# Shaping a Minibinder Against a Protein Arginine Phosphatase

The target is a low molecular weight protein arginine phosphatase from Clostridia, an enzyme that removes phosphate from phosphoarginine. The site combines loops bearing methionine, phenylalanine and arginine with a largely hydrophobic patch on a helix. The binder has 80 residues, arranged as an N-terminal loop and two helices.

Target sequence: MDKELKILFVCTGNTCRSSMAEAIAKQKLKEMHLKPEELAKIKIMSAGTMAFPGCPASPKAAKVLKEKNIDLSGHKSQRISPEMLGEADYIFTMTIIQKQQVLFLNPAAEGKTYTLMEFAYPNSSMDLNIDDPFGGDEECYLKCAYQLEEAIVKVLERIIK

Starting binder: GTPYNDDDSPEGRRMKAAYKAYLRVMLPEMQQRLRDLLAEIKRDAAKAKSKKDLKRVRKKIKLYGGAALWIRQVKRAIAA

The predicted pose of the binder on its target:
Amino acid sequence: MDKELKILFVCTGNTCRSSMAEAIAKQKLKEMHLKPEELAKIKIMSAGTMAFPGCPASPKAAKVLKEKNIDLSGHKSQRISPEMLGEADYIFTMTIIQKQQVLFLNPAAEGKTYTLMEFAYPNSSMDLNIDDPFGGDEECYLKCAYQLEEAIVKVLERIIK
Amino acid sequence: GTPYNDDDSPEGRRMKAAYKAYLRVMLPEMQQRLRDLLAEIKRDAAKAKSKKDLKRVRKKIKLYGGAALWIRQVKRAIAA
Repeated sequence: MDKELKILFVCTGNTCRSSMAEAIAKQKLKEMHLKPEELAKIKIMSAGTMAFPGCPASPKAAKVLKEKNIDLSGHKSQRISPEMLGEADYIFTMTIIQKQQVLFLNPAAEGKTYTLMEFAYPNSSMDLNIDDPFGGDEECYLKCAYQLEEAIVKVLERIIK
Repeated sequence: GTPYNDDDSPEGRRMKAAYKAYLRVMLPEMQQRLRDLLAEIKRDAAKAKSKKDLKRVRKKIKLYGGAALWIRQVKRAIAA
């Protein structure tokens, strides 16, 4: 039986970092030239630890991704839930604090929960947190998108070999 | 604050209420989990013999501290 692979990106509000991460990951998967049946088995989602449900992505996040030909216009924020954490095969948080929040909510997720940065750059001493661009200008969002893109490419290469 | 703080439309009011209702359901469950984690820390600390045991206890203490801060955020969001 072929099971779906479920990847969940987590931040606080699910309107900036994790919404961008989800959209970037979907685009990068298409660029990997997988067979259609392999691509169809990969589900990418995002959620927020304090998300108010139903919000669109931040206008600045949508704008900087549109310049990369990635459409965020359909994004609706969602709240993290124990069910999502249980169903996910990989959980990638934007910060160490969010990793702690996931593990508190569902301790059984320990073996599948990582900060995005620690998974992308194993054995690195770099900062494991992706700064929140909220309240910043478009340059802040663009730097965040670039950081997410670099990390996500490495993450997908490890998972999808 | 919430992303709908200043949205006085019927949908905005409904979204704020749903957000608070969700947080009110979450809060007692989080508080019980925090109490359970503290009890687990106390048991593990009493039984700890190795450096590996102590490292595990310290990791749980860090998790406890982060959860306490998160519960405070949830309480503030309910009160707003």

None of these binders was made or assayed; all structures and outcomes are computed. Each mutant is built on the working design, the best binder so far. Residues belong to the binder unless marked as the target's.

## 1. Tyrosine 4 to phenylalanine

Following mutation of tyrosine 4 to phenylalanine, the binder is predicted to bind about as tightly as before. In the loop, Tyr4 only grazes target Cys55, whereas Phe4 rests against target Phe52 and Cys55. The added packing brings no evident benefit, and tyrosine stays.

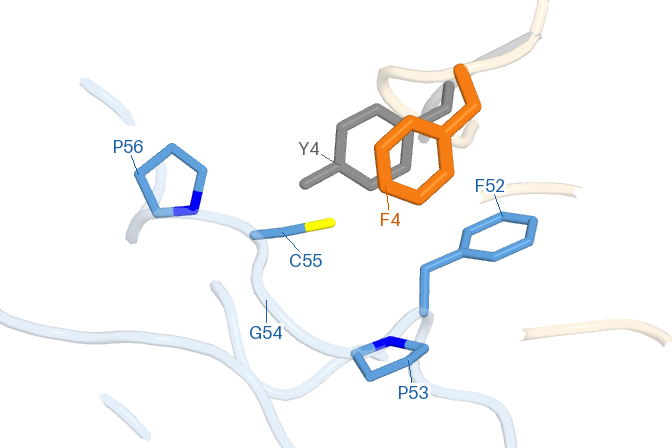
Tyrosine 4 (gray, old) to phenylalanine (orange, new), with target residues in blue, including Phe52 and Cys55. Here and below, any dashes link polar atoms that lie close in one sampled model; a bond that most other predictions lack is treated as absent in the text.

## 2. Arginine 33 to methionine, leucine 63 to tyrosine

Changing arginine 33 to methionine and leucine 63 to tyrosine likely makes a much looser binder. Arg33, on helix 1, lies against target Phe104 and hydrogen-bonds to the backbone of target Leu105. Leu63, on helix 2, meets target Gln100 and Leu103. The mutant cannot be placed reliably, and either mutation could be responsible.

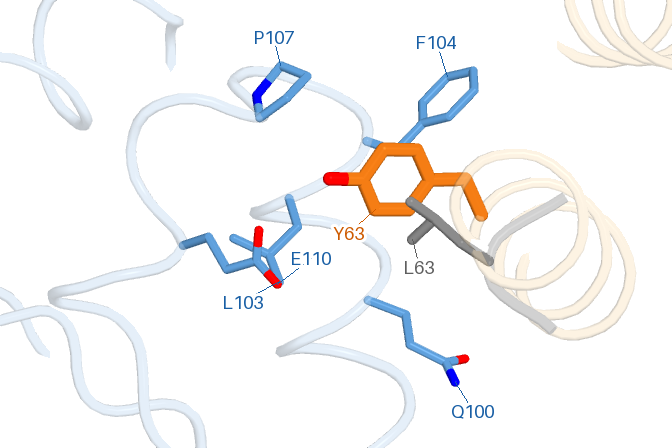
Leucine 63 to tyrosine, near target Gln100, Leu103 and Phe104.

## 3. Alanine 67 to leucine

Alanine 67 to leucine is predicted to be strongly detrimental to binding. The methyl group of Ala67, on helix 2, sits against target Phe104. No dependable complex emerges with leucine, suggesting that this spot lacks room for a larger side chain.

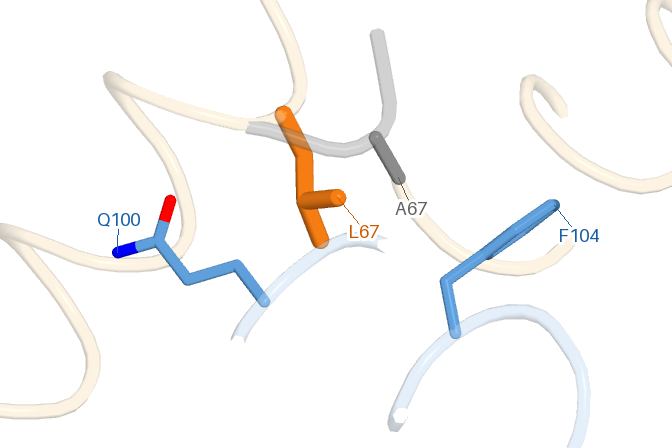
Alanine 67 to leucine, beside target Gln100 and Phe104.

## 4. Tyrosine 22 to threonine

For tyrosine 22 to threonine, the computed outcome is strongly positive. Tyr22, on helix 1, simply leans on target Arg79, while Thr22 hydrogen-bonds to it through both backbone and side chain. A small polar residue apparently suits the arginine, a good hydrogen-bond donor, better than a ring does. Gln73 also replaces Trp70 against target Met50. This mutant becomes the working design.

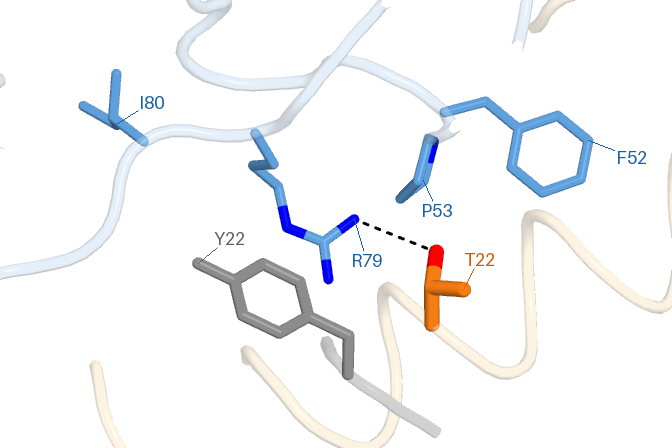
Tyrosine 22 to threonine, with target Phe52, Pro53 and Arg79.

## 5. Threonine 22 to glutamate, methionine 26 to valine

Threonine 22 to glutamate with methionine 26 to valine is a predicted regression from the working design. Glu22 trades threonine's hydrogen bonds for packing and a salt bridge with target Arg79. One turn along, the shorter Val26 nearly loses methionine's contact with that arginine. A new charge pair thus guarantees no gain, although the two effects cannot be separated.

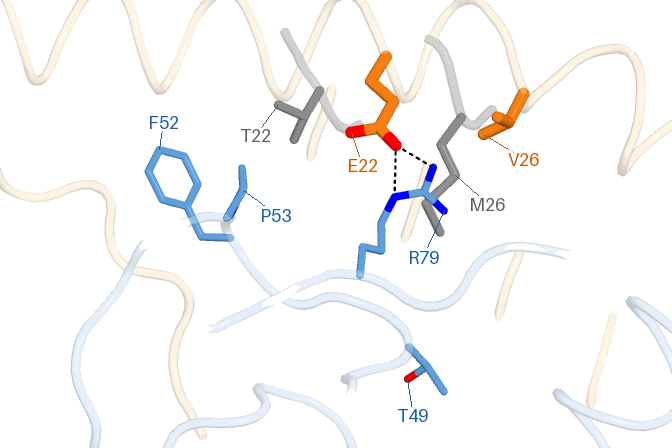
Threonine 22 to glutamate and methionine 26 to valine, around target Arg79.

## 6. Tyrosine 19 to glutamine

If we change tyrosine 19 to glutamine, we expect much looser binding. Tyr19, on helix 1, presses against target Phe52 and hydrogen-bonds to the backbone of target Met50. Gln19 keeps only the packing, and Thr22 loses its side-chain hydrogen bond to target Arg79. Polarity alone seems insufficient without tyrosine's rigid reach.

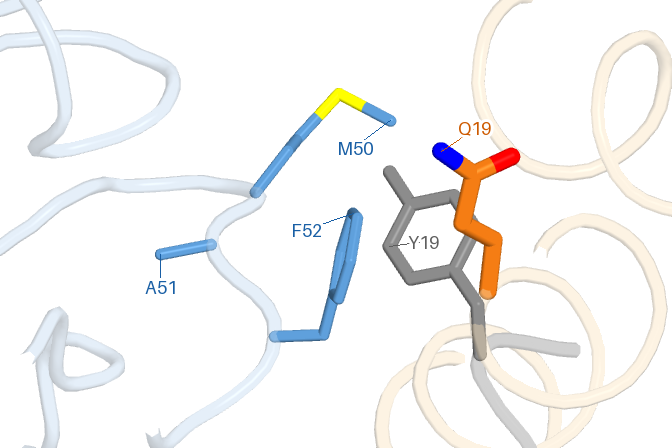
Tyrosine 19 to glutamine, beside target Met50, Ala51 and Phe52.

## 7. Tyrosine 19 to isoleucine

Following mutation of tyrosine 19 to isoleucine, predicted binding is far weaker. Ile19 still touches target Phe52, but cannot hydrogen-bond to target Met50. The binder shifts, and Thr22 again loses its bond to target Arg79. Hydrophobicity alone appears insufficient too.

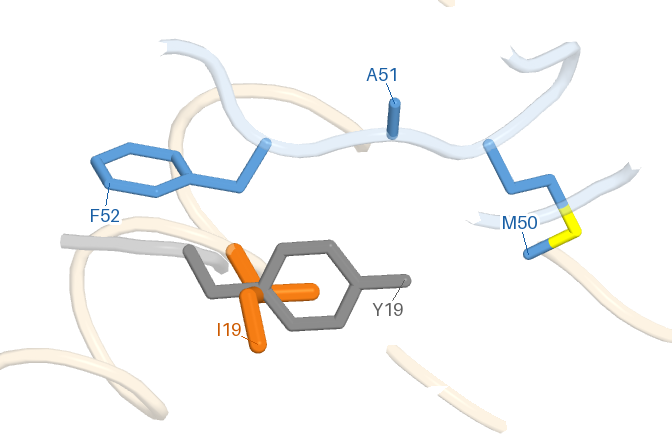
Tyrosine 19 to isoleucine, facing target Met50, Ala51 and Phe52.

## 8. Threonine 22 to tryptophan

Threonine 22 to tryptophan likely makes a far looser binder than the working design. Trp22 spreads across target Ala51, Phe52 and Arg79 but gives up the hydrogen bonds to the arginine. As with tyrosine, aromatic surface seems a poor substitute for those bonds.

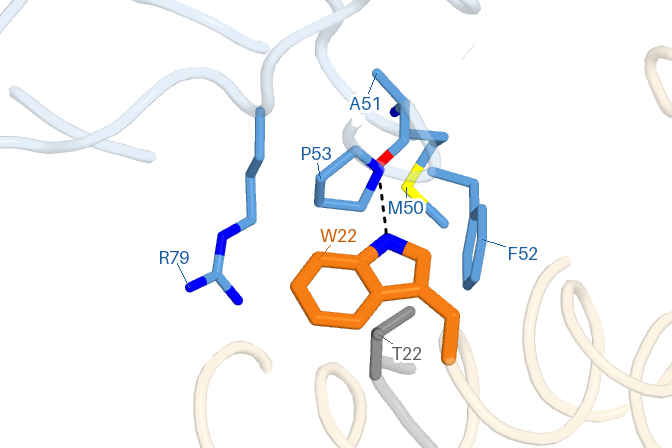
Threonine 22 to tryptophan, among target Ala51, Phe52 and Arg79.

## 9. Glycine 66 to valine, glutamine 73 to isoleucine

Glycine 66 to valine with glutamine 73 to isoleucine is likely beneficial for binding. On helix 2, Gly66 has no lasting target contact, whereas Val66 reaches target Ile97 and Gln100. Ile73 only brushes target Met50, which Gln73 lay against. Valine plausibly fills a gap, but the gain belongs to the pair, and both mutations are carried forward.

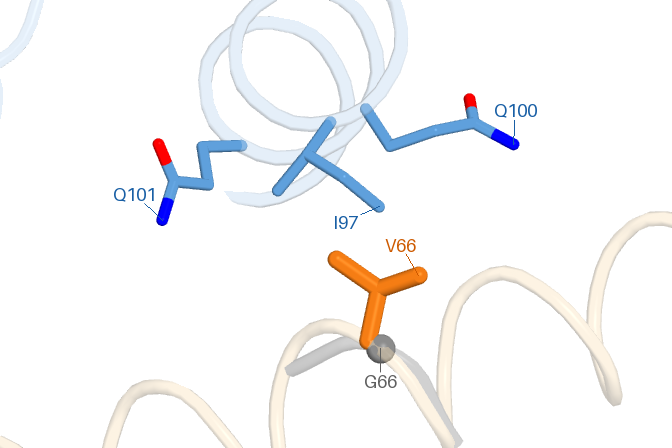
Glycine 66 to valine, near target Ile97, Gln100 and Gln101.

## 10. Arginine 33 to tryptophan

For arginine 33 to tryptophan, the computed outcome is strongly negative. In the working design, Arg33 lies along target Phe104 and Leu105 and hydrogen-bonds to their backbones. The mutant has no reliable placement; a rigid indole probably cannot reproduce arginine's flexible stem and polar tip.

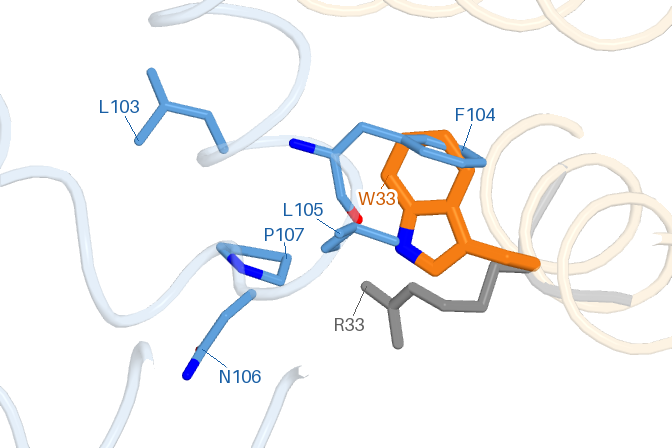
Arginine 33 to tryptophan, overlaid on the earlier design's pose beside target Phe104 and Leu105.

## 11. Methionine 30 to tyrosine, arginine 33 to phenylalanine

Methionine 30 to tyrosine with arginine 33 to phenylalanine is a large predicted regression. Met30, on helix 1, only skims target Phe104, and phenylalanine lacks the hydrogen-bond donors of Arg33. How the mutant would sit is uncertain. The result fits the other replacements of Arg33, though Tyr30 may contribute.

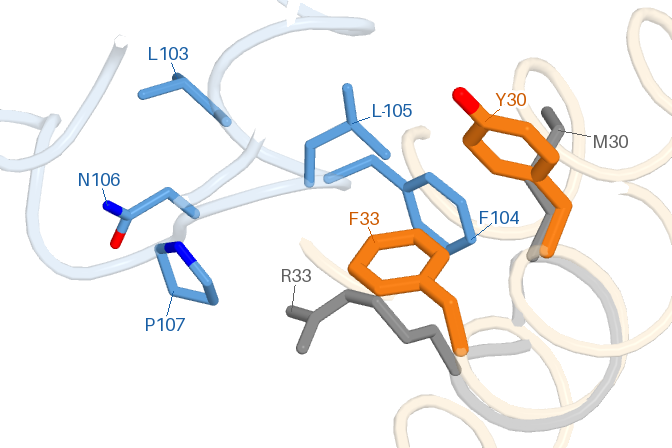
Methionine 30 to tyrosine and arginine 33 to phenylalanine, overlaid on the earlier design's pose near target Phe104 and Leu105.

## 12. Aspartate 6 to phenylalanine

If we change aspartate 6 to phenylalanine, we expect tighter binding. Asp6 has no persistent target partner, but Phe6 settles against target Phe52. Pro3 moves from that ring to target Thr12 and Gly13, and Tyr4 gains a hydrogen bond to the backbone of target Gly13. The aromatic contact may help seat the whole loop. Phe6 joins the working design.

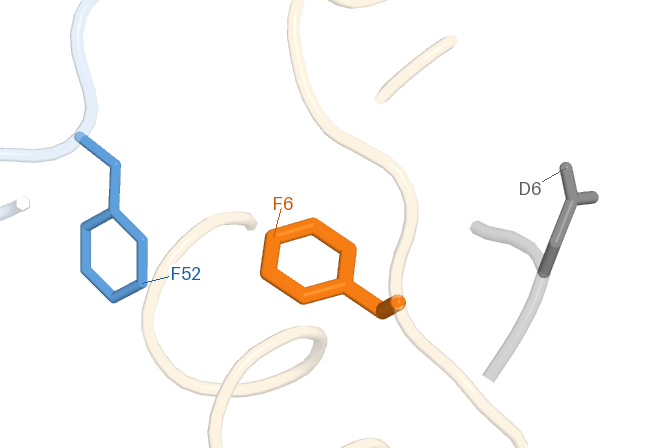
Aspartate 6 to phenylalanine beside target Phe52, with the old binder overlaid on the new pose.

## 13. Tyrosine 19 to tryptophan, valine 74 to tryptophan

Following mutation of tyrosine 19 and valine 74 to tryptophan, the binder is predicted to bind far less tightly. Trp19 loses both the hydrogen bond to target Met50 and the contact with target Phe52. On helix 2, Trp74 meets target Met50 as valine did. The binder shifts, and Pro3 leaves target Thr12 and Gly13. Either large ring could be to blame.

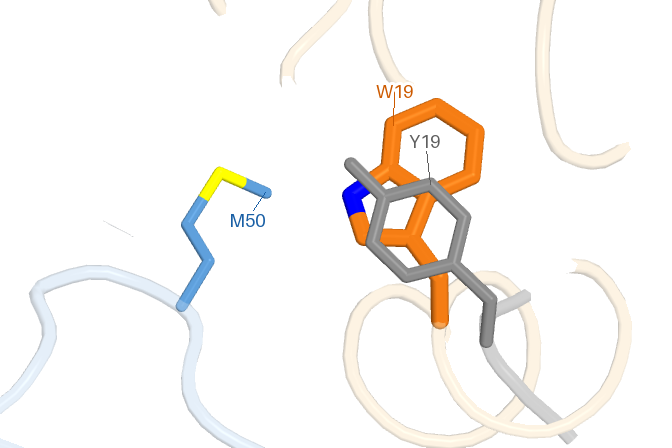
Tyrosine 19 to tryptophan near target Met50, with the old binder overlaid on the new pose.

## 14. Tyrosine 4 to serine, tryptophan 70 to serine

Changing tyrosine 4 and tryptophan 70 to serine likely makes a much looser binder. Tyr4 now hydrogen-bonds to the backbones of target Gly13 and Phe52, while Trp70, on helix 2, spans target Thr49, Met50, Gln101, Phe104 and Leu105. No convincing complex results. Serine is presumably too small for either role, but neither loss is tested alone.

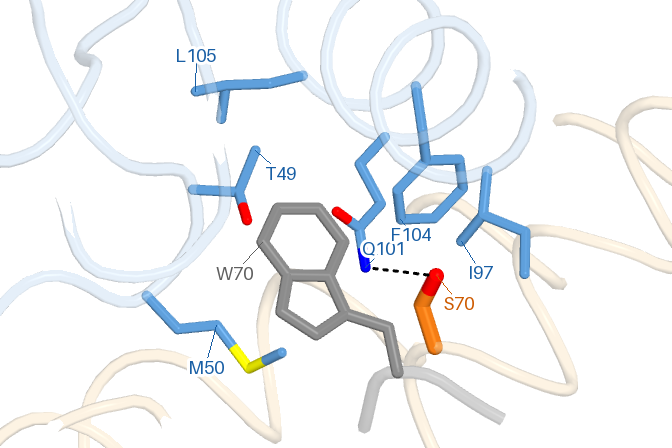
Tryptophan 70 to serine, amid target Thr49, Met50, Gln101, Phe104 and Leu105.

## 15. Valine 66 to lysine

Valine 66 to lysine is predicted to be highly detrimental. Lys66 keeps contact with target Gln100 but loses target Ile97. Elsewhere, Phe6 parts from target Phe52 and Trp70 from target Met50. A compact nonpolar group appears to suit this spot better than a long charged one.

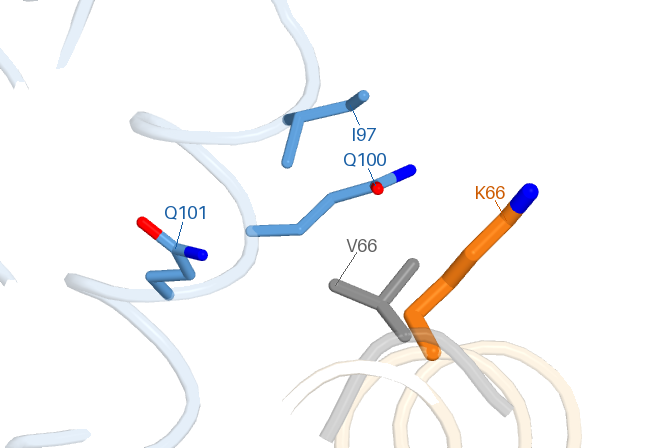
Valine 66 to lysine, next to target Ile97, Gln100 and Gln101.

## 16. Leucine 34 to isoleucine

For leucine 34 to isoleucine, the computed outcome is essentially flat. Both isomers reach target Phe104 from helix 1, so the position of the branch seems to matter little. Leucine stays.

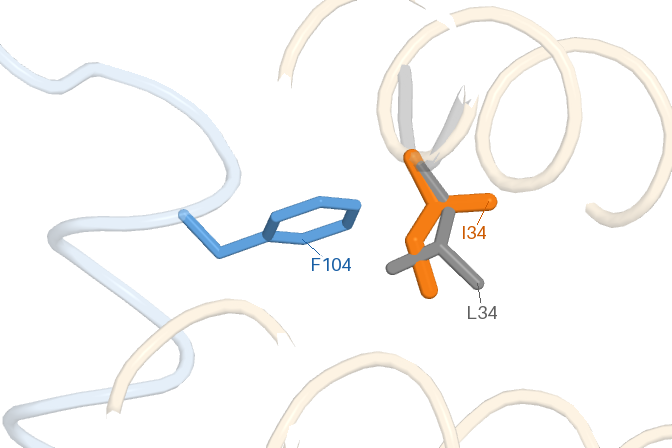
Leucine 34 to isoleucine, against target Phe104.

## What the target wants from a binder

The best design is mutant 12, which carries Phe6, Thr22, Val66 and Ile73. It is predicted to bind far better than the starting binder, with a confidently modelled interface.

Final binder: GTPYNFDDSPEGRRMKAAYKATLRVMLPEMQQRLRDLLAEIKRDAAKAKSKKDLKRVRKKIKLYGVAALWIRIVKRAIAA

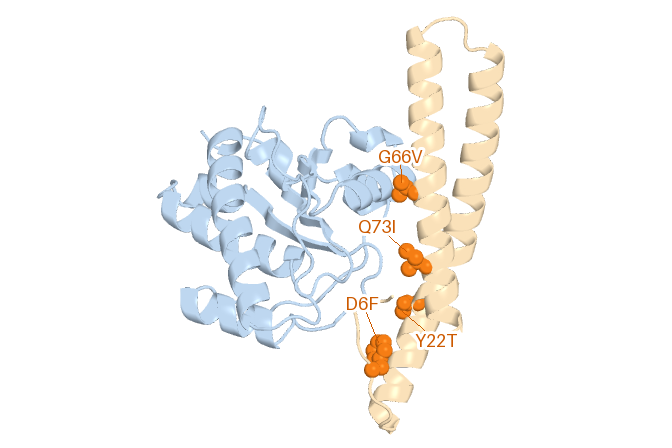
The final complex, with the target pale blue, the binder pale orange and side chains that differ from the start as orange spheres.

At the target's loops, the predictions favor well-placed hydrogen bonds alongside aromatic packing. Tyr19 offers a ring to target Phe52 and a hydroxyl to the backbone of target Met50. Small, polar Thr22 engages target Arg79, and Phe6 adds another ring against target Phe52.

At the target's helix, they favor a close hydrophobic fit around target Phe104: small Ala67, leucine or isoleucine at 34, and probably the broad ring of Trp70. Arg33 borders this patch with a long, polar-tipped side chain, and compact Val66 covers target Ile97.

They argue against replacing Tyr19 or Arg33, placing large rings at 22, adding bulk at 67, putting lysine at 66, or shrinking Tyr4 and Trp70 together.